Editing an antibody Fv against a winged helix-turn-helix regulator

A glutamate in a loop of the target sat at the heart of this site, with both CDR-H1 and CDR-H3 of the starting antibody gathered around it. The target was a bacterial winged helix-turn-helix transcriptional regulator.

Target sequence: MNEENNALLEAISKRFKLLSDSNRLLVLSYLKNEEMNVTQIIDATGLKQANVSKILNFLAQEKVVGRRKEGNSVYYHIEDESIFELCSIVCENLQKSTANFAKLVSSENPFLNAS

Starting Fv: VH: QVQLQESGAELVRPGASVKLSCKASGYVSEYTPFNWVKQRPGQGLEWIGNIKQANGYTNYNQKFKDKATLTVDKSSNTAYIQLSSPTSEDSAVYYCTRPQQLLSYWGQGTTLTVSA VL: DIQLTQSPALMSASPGEKVTMTCSASSSVYYFYWYQQKPRSSPKPWIYLHPPLESGVPARFSGSGSGTSYSLTISSMEAEDAATYYCQQSRFFTWTFGGGTKLELK

In silico complex, binder last:
């Protein structure tokens, strides 16, 4: 593998690692629904200001969210829509796996009485 | 704050393409999506999908992915929904809606009737 | 997708009666609102629970719940409260609505 392929793998890995935090996903879910400033995100998520600021700075550094100034407020919006396609694929597969497991348990559970 | 004005009632024949509109006035963030909701007579509410004005990015309810096409005209703050090959099951009221500062704002709805 | 199950589908109440209806989610939700809809009218946002916001609706209306279980309560039924009530959620970037509870005046 050459250095360019290693750099690409590291970048891909970093993007997936970004998604491995439930507080980041919570913030992203609100921003997908509406452009918001920090105060609105704090109110929506119930997270502490320091946590929200850290998440937003990280997401902006990774170019997942963008900033827009309007008057004295800074609003955040989704910049990289592809993260939601990834989340959608994972969610669909988890639902499928959960349904398959539920079907297996219902039909093959040795502890369920037929009478 | 935001006001959503939807287009007028439509009566169409089966298969005739139809395009409904929703114009936003007042403060409109191009980064907050327009959402579309369907309600058939006597039935509940179904989310169709949304479209972001800034980049045209769409999200669809899988049920409507082959039925509805969402577009937006940035210069007029107008969102559109186009229904392909309408049938009687597409007869419904179509609402546009969007949040602003966490509040939910709704248009008046557009009644579509697909005649047999 | 998260499924929202509203119960009951239909109920009646006399003036002054306490009314409670429920909405159950298949998993935790991030956005949870109640809507009121009267015939030939668009749904009106009624109770904002997640995030919680002032709604401006009559004080006899209240909402409660967290996680997967939510309720809407009318402390004392009035004739104007007869309507269909819908719950709505947003998680994983899609919206779903409950099937509705039709509240009739007895």
């Amino acid at each position: 593998m050459n250095e360019e392929n290693n750099a690409l793998l590291e970048a891909i890995s970093k993007r997936f690692k970004l998604l491995s935090d439930s507080n980041r996903l919570l913030v992203l879910s609100y921003l997908k629904n509406e452009e918001m400033n920090v105060t609105q995100i704090i109110d929506a998520t119930g997270l502490k200001q320091a946590n929200v600021s850290k998440i937003l700075n990280f997401l902006a550094q990774e170019k997942v969210v963008g900033r827009r100034k309007e008057g004295n407020s800074v609003y955040y919006h989704i910049e990289d829509e592809s993260i939601f396609e990834l989340c959608s694929i994972v969610c669909e597969n988890l639902q499928k796996s959960t349904a398959n497991f539920a079907k297996l348990v219902s039909s093959e559970n040795p502890f369920l009485n037929a009478s | 704050q935001v006001q959503l004005q939807e287009s007028g009632a439509e009566l169409v024949r089966p298969g005739a393409s139809v395009k409904l509109s929703c114009k936003a006035s007042g403060y409109v963030s191009e980064y907050t999506p327009f959402n579309w909701v369907k309600q058939r007579p006597g039935q509940g509410l179904e989310w169709i999908g949304n479209i972001k004005q800034a980049n045209g990015y769409t999200n669809y309810n899988q049920k409507f992915k082959d039925k509805a096409t969402l577009t937006v005209d940035k210069s007029s703050n107008t969102a559109y929904i186009q229904l392909s090959s309408p049938t009687s099951e597409d007869s419904a009221v179509y609402y546009c809606t969007r949040p602003q500062q966490l509040l939910s704002y709704w248009g008046q709805g557009t009644t579509l009737t697909v005649s047999a | 997708d998260i499924q929202l199950t509203q119960s009951p589908a239909l109920m009646s109440a006399s003036p002054g009666e306490k009314v409670t209806m429920t909405c159950s989610a298949s998993s935790s939700v991030y956005y949870f609102y109640w809507y009121q809809q009267k015939p030939r009218s668009s749904p009106k946002p009624w109770i904002y629970l997640h995030p919680p916001l002032e709604s401006g609706v009559p004080a006899r209306f209240s909402g409660s719940g967290s996680g997967t279980s939510y309720s809407l309560t009318i402390s004392s039924m009035e004739a104007e409260d007869a309507a269909t009530y819908y719950c709505q959620q947003s998680r994983f970037f899609t919206w779903t609505f409950g099937g509705g509870t039709k509240l009739e005046l007895k």

Every structure and every effect on binding described here was a computational prediction, not an experimental measurement. Numbering runs sequentially along each chain and follows no antibody scheme. Antibody residues are marked heavy-chain or light-chain, and each design was compared with the parent sequence, meaning the best one up to that point.

Design 1. Light-chain Arg91Phe scored above the parent sequence and was carried forward. This CDR-L3 arginine had made no steady target contact, and the phenylalanine only grazed target Cys91. Next door, light-chain Phe92 gained contacts with target Leu25, Ser29 and Phe84, while light-chain Phe93 left Ser29. The benefit may have been indirect, through the way the loop settled against this largely nonpolar patch.

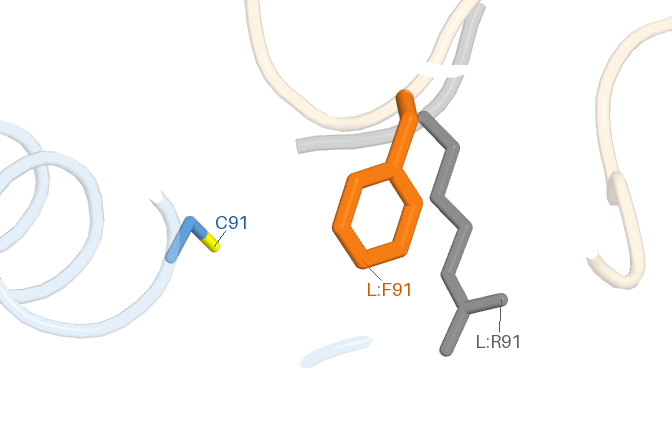
Light-chain Arg91Phe beside target Cys91, with the old side chain in gray, the new one in orange and target residues in blue. Only one of the repeated predictions is pictured each time, with dashes for its possible hydrogen bonds; the text counts only contacts that most of the models share.

Design 2. Heavy-chain Asn59Trp came out ahead in the prediction and joined the parent sequence. The CDR-H2 asparagine had only brushed target Lys32, whereas the tryptophan lay against target Lys32, Phe84, Glu85 and Ser88. A broad ring can cover both an aromatic neighbor and the aliphatic stems of charged residues, which probably explains the gain.

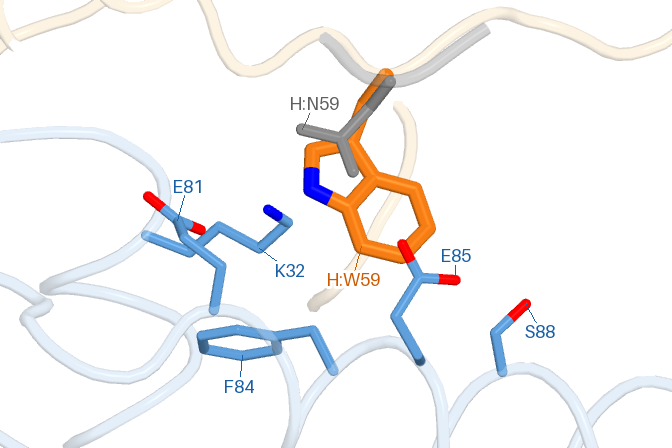
Heavy-chain Asn59Trp with target Lys32, Glu81, Phe84, Glu85 and Ser88.

Design 3. Light-chain Trp95Phe was disfavored by the calculation and dropped. The CDR-L3 tryptophan had hydrogen-bonded to target Asn33. Phenylalanine still touched that residue, but it is smaller and has no ring NH to donate, and either difference could have mattered.

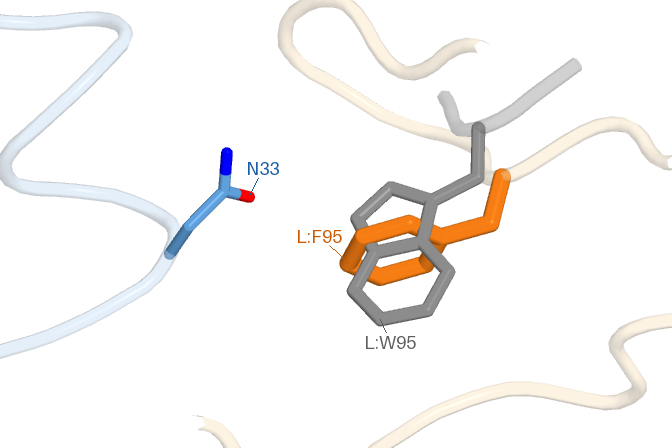
Light-chain Trp95Phe next to target Asn33.

Design 4. Heavy-chain Leu102Val with light-chain Pro51Tyr scored below the parent sequence, and neither was kept. In CDR-H3, valine preserved the backbone hydrogen bond to target Glu34 but lost the leucine's contacts with target Met36 and Gln40. In CDR-L2, tyrosine retained the proline's contact with target Ala44, hydrogen-bonded to its backbone and reached target Asp43. The shorter valine may have cost more than the tyrosine added, but their effects were not separated.

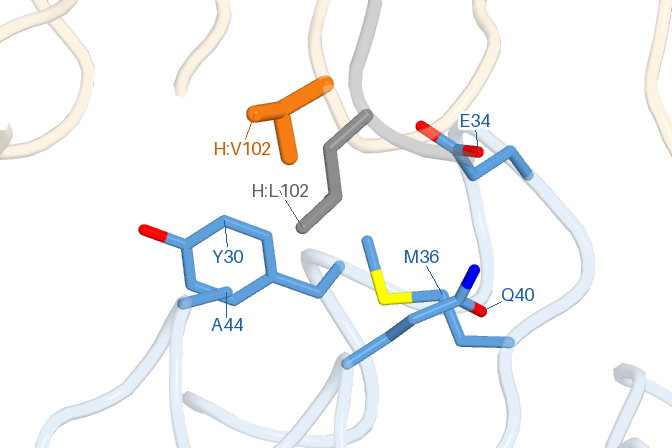
Heavy-chain Leu102Val with target Tyr30, Glu34, Met36, Gln40 and Ala44.

Design 5. Light-chain Phe92Leu scored about level with the parent sequence, which stayed in place. The phenylalanine had touched target Leu25, Ser29, Phe84 and Cys87, and leucine held only Ser29. A new hydrogen bond from light-chain Ser90 to target Asn33 may have compensated, or the ring's contacts were worth less than they appeared.

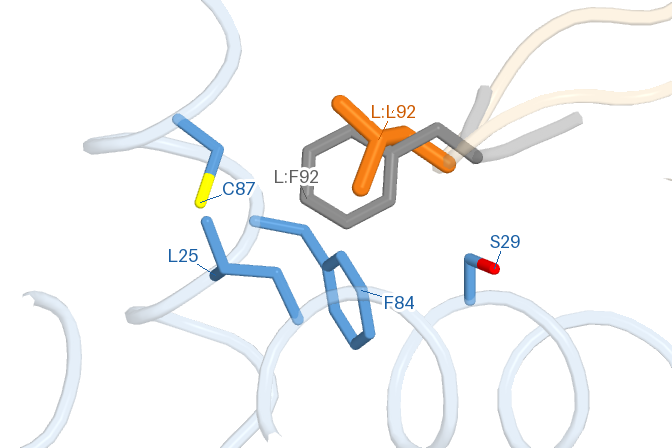
Light-chain Phe92Leu with target Leu25, Ser29, Phe84 and Cys87.

Design 6. Heavy-chain Thr32Asn and Lys52Arg together were favored by the calculation, and both were carried forward. In CDR-H1, asparagine matched the threonine, touching target Glu34 and hydrogen-bonding to the backbone of target Glu35. In CDR-H2, arginine kept the salt bridge to target Glu81 and rested against target Ile78, whose backbone the lysine had bonded. Heavy-chain Gln101 gained hydrogen bonds to target Gln40 and Tyr75, while heavy-chain Tyr27 and Tyr31 shed some contacts. The gain may have come from this wider adjustment, and neither edit could be credited alone.

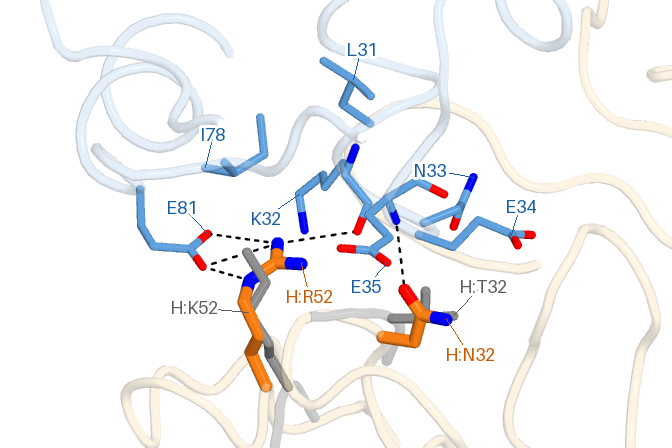
Heavy-chain Lys52Arg and Thr32Asn with target residues including Glu34, Glu35, Ile78 and Glu81.

Design 7. Light-chain Thr94Pro came out far behind in the prediction and was discarded. Neither residue made steady target contact, yet the pose shifted. Heavy-chain Trp59 lost target Glu85 and Ser88, and light-chain Tyr30 lost its backbone hydrogen bond to target Tyr30, despite new packing around that target residue. Proline restricts the backbone and removes its NH, so it plausibly distorted CDR-L3.

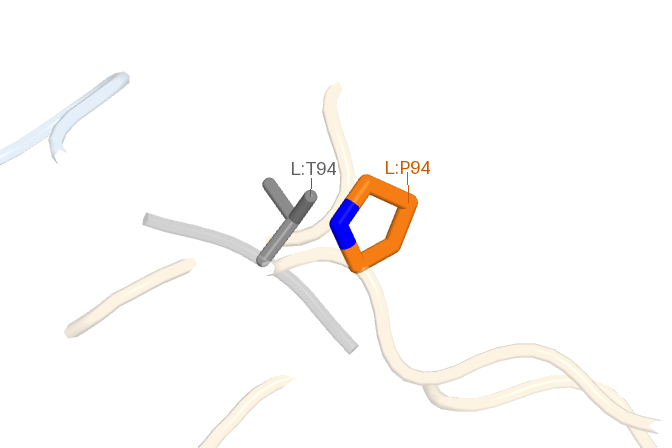
Light-chain Thr94Pro, with no target residue near enough to be drawn.

Design 8. Heavy-chain Tyr27Thr left the prediction essentially unchanged and was not adopted. The CDR-H1 tyrosine had hydrogen-bonded to target Arg68, while threonine made no lasting contact. That bond apparently added little, as often happens where water can substitute.

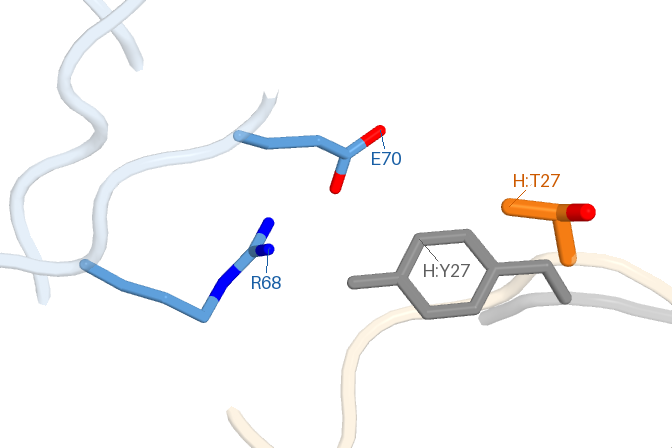
Heavy-chain Tyr27Thr with target Arg68 and Glu70.

Design 9. Heavy-chain Tyr57Arg scored below the parent sequence and was set aside. Both CDR-H2 side chains lay along target Glu81 and Glu85, and the tyrosine's hydrogen bond to Glu85 became a salt bridge. Heavy-chain Arg52 gained contacts, but heavy-chain Asn55 lost its bond to Glu81 and light-chain Phe92 left target Leu25. Even on this acidic helix, a rigid ring seemed to fit better than another flexible positive charge.

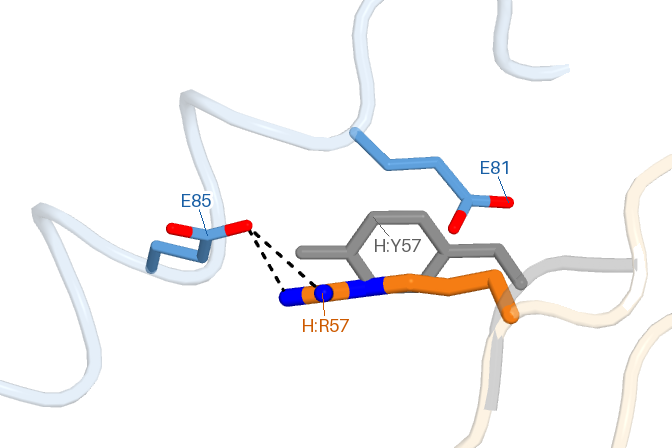
Heavy-chain Tyr57Arg with target Glu81 and Glu85.

Design 10. Light-chain Pro51Ile came out behind in the prediction, so proline stayed. It had nestled against target Tyr30 and Ala44, and isoleucine held neither. The compact ring, or the backbone shape it imposes, probably mattered more than hydrophobicity alone.

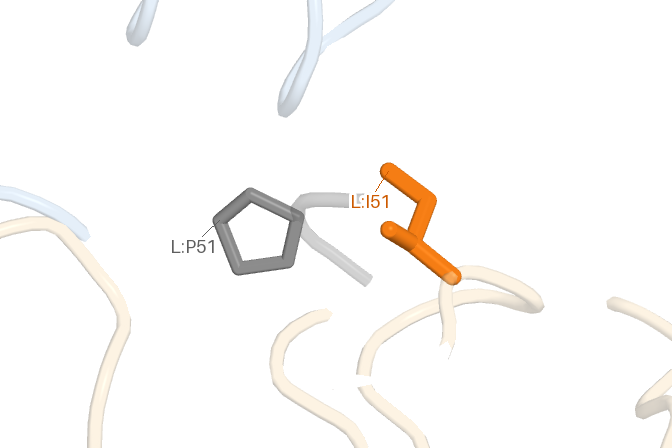
Light-chain Pro51Ile, with the old binder laid onto the new pose and no target residue close enough to draw.

Design 11. Heavy-chain Pro33Asn with Trp59Asn was disfavored by the calculation and not retained. Where the CDR-H1 proline had skimmed target Lys32 and Asn33, asparagine formed hydrogen bonds with their backbone. Reverting heavy-chain position 59, however, left only a faint touch on Lys32, and heavy-chain Gln101 lost target Gln40 and Tyr75. Given design 2, removing the tryptophan was the likelier cause, though Pro33Asn was never tested alone.

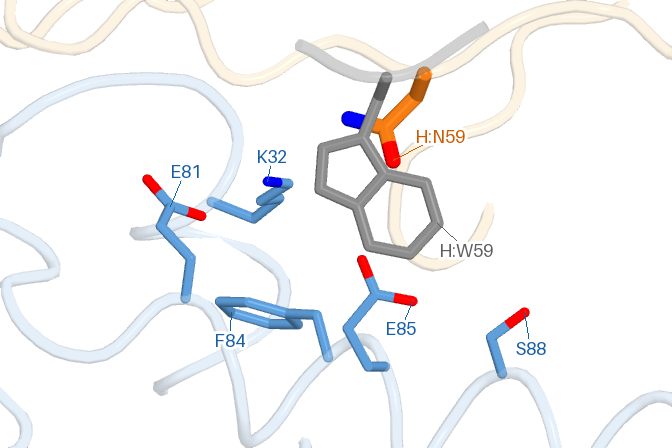
Heavy-chain Trp59Asn with target Lys32, Glu81, Phe84, Glu85 and Ser88.

Design 12. Light-chain Tyr30Glu with Trp95Phe scored below the parent sequence and was dropped. The CDR-L1 glutamate kept the backbone hydrogen bond to target Tyr30, but traded contact with target Leu26 for contact with Tyr30 and a hydrogen bond to target Ser29. Heavy-chain Gln101 again lost its bonds to target Gln40 and Tyr75. At light-chain position 95, both rings only grazed target Asn33, so the hydrogen bond from design 3 could not explain this result. Since Trp95Phe had already scored lower alone, the glutamate's own effect remained unclear.

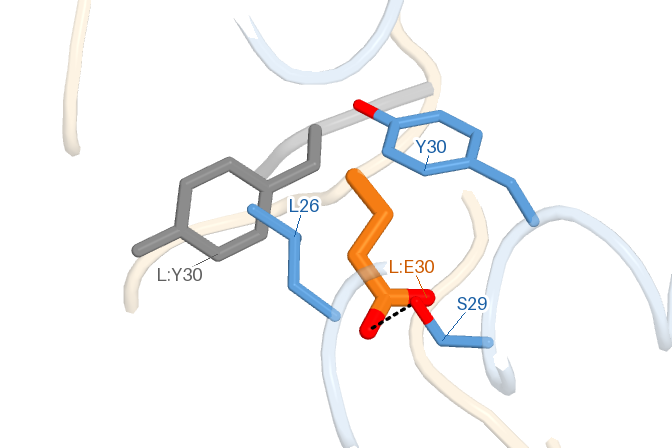
Light-chain Tyr30Glu with target Leu26, Ser29 and Tyr30.

Design 13. Heavy-chain Ala54Ser made no real difference to the calculation, and alanine was kept. Neither small CDR-H2 residue engaged the target steadily, so the added hydroxyl had no evident partner there.

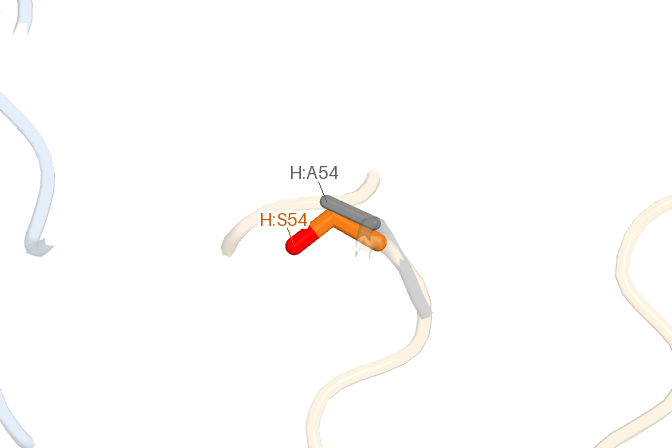
Heavy-chain Ala54Ser, with no target residue close enough to appear.

Design 14. Heavy-chain Asn55Gly with light-chain Ser90Thr came out behind in the prediction, and both were discarded. Glycine gave up the CDR-H2 hydrogen bond to target Glu81, and threonine lost the CDR-L3 serine's bond to target Asn33. Heavy-chain Gln101 also lost its backbone bond to target Glu34. New bonds from heavy-chain Arg52 to the target Ile78 backbone and from light-chain Tyr31 to Asn33 apparently did not compensate. Either edit could have been responsible.

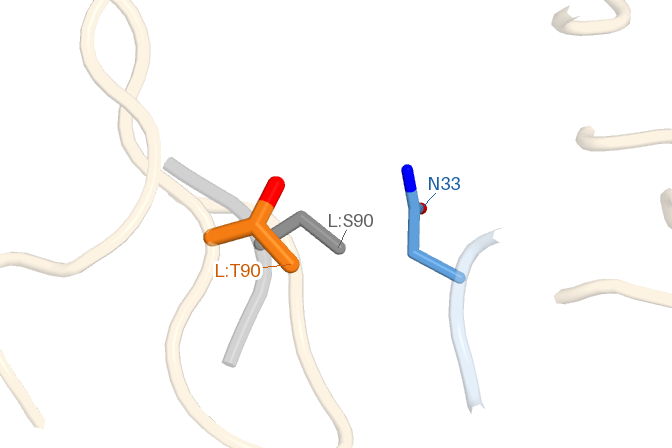
Light-chain Ser90Thr beside target Asn33.

Design 15. Heavy-chain Gln101Pro with Leu102Val scored far below the parent sequence and was rejected. The CDR-H3 glutamine had hydrogen-bonded to target Glu34 through its backbone and to target Gln40 and Tyr75 through its side chain. Proline, which has no hydrogen to donate, kept only a slight touch on Glu34. Valine retained its backbone bond to Glu34 but again lost target Met36 and Gln40. The pair probably weakened a central anchor, with each edit's share unknown.

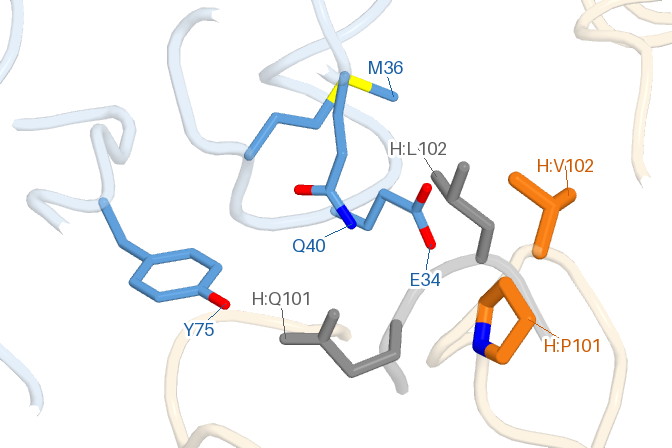
Heavy-chain Gln101Pro and Leu102Val with target Glu34, Met36, Gln40 and Tyr75.

The best overall was design 6, carrying light-chain Arg91Phe and heavy-chain Thr32Asn, Lys52Arg and Asn59Trp. It scored far above the starting Fv, with a confidently predicted interface.

Final Fv: VH: QVQLQESGAELVRPGASVKLSCKASGYVSEYNPFNWVKQRPGQGLEWIGNIRQANGYTWYNQKFKDKATLTVDKSSNTAYIQLSSPTSEDSAVYYCTRPQQLLSYWGQGTTLTVSA VL: DIQLTQSPALMSASPGEKVTMTCSASSSVYYFYWYQQKPRSSPKPWIYLHPPLESGVPARFSGSGSGTSYSLTISSMEAEDAATYYCQQSFFFTWTFGGGTKLELK

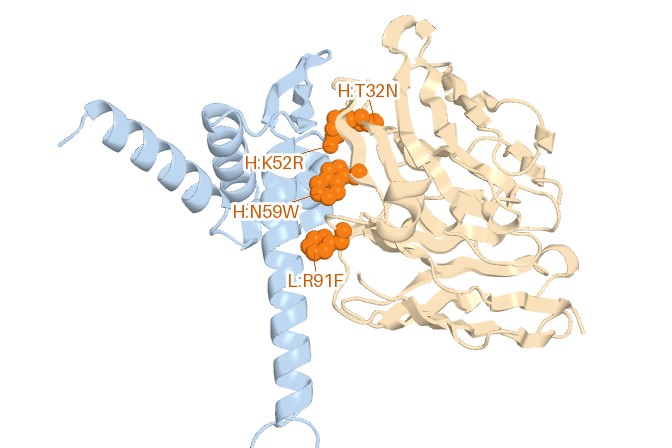
The final complex, with the target in pale blue, the binder in pale orange and side chains that differ from the start as orange spheres.

Around target Glu34, the predictions favored backbone hydrogen bonds from heavy-chain Gln101 and Leu102, with side chains long enough to reach target Met36, Gln40 and Tyr75, although these positions were only changed in combination. Along the helix bearing target Glu81, Phe84 and Glu85, they favored a large aromatic at heavy-chain 59 and tyrosine over arginine at heavy-chain 57. Heavy-chain Arg52 and Asn55 supplied polar partners for Glu81, and heavy-chain Asn32 bonded the target Glu35 backbone, but none was tested alone.

In the light chain, the predictions preferred phenylalanine to arginine at 91, tryptophan to phenylalanine at 95, and proline at 51 against target Tyr30 and Ala44. Heavy-chain 27 and 54 and light-chain 92 tolerated the substitutions tried. The changes to avoid, on these calculations, were proline at light-chain 94, the combination of proline and valine at heavy-chain 101 and 102, and giving up close packing for a new hydrogen bond or charge pair.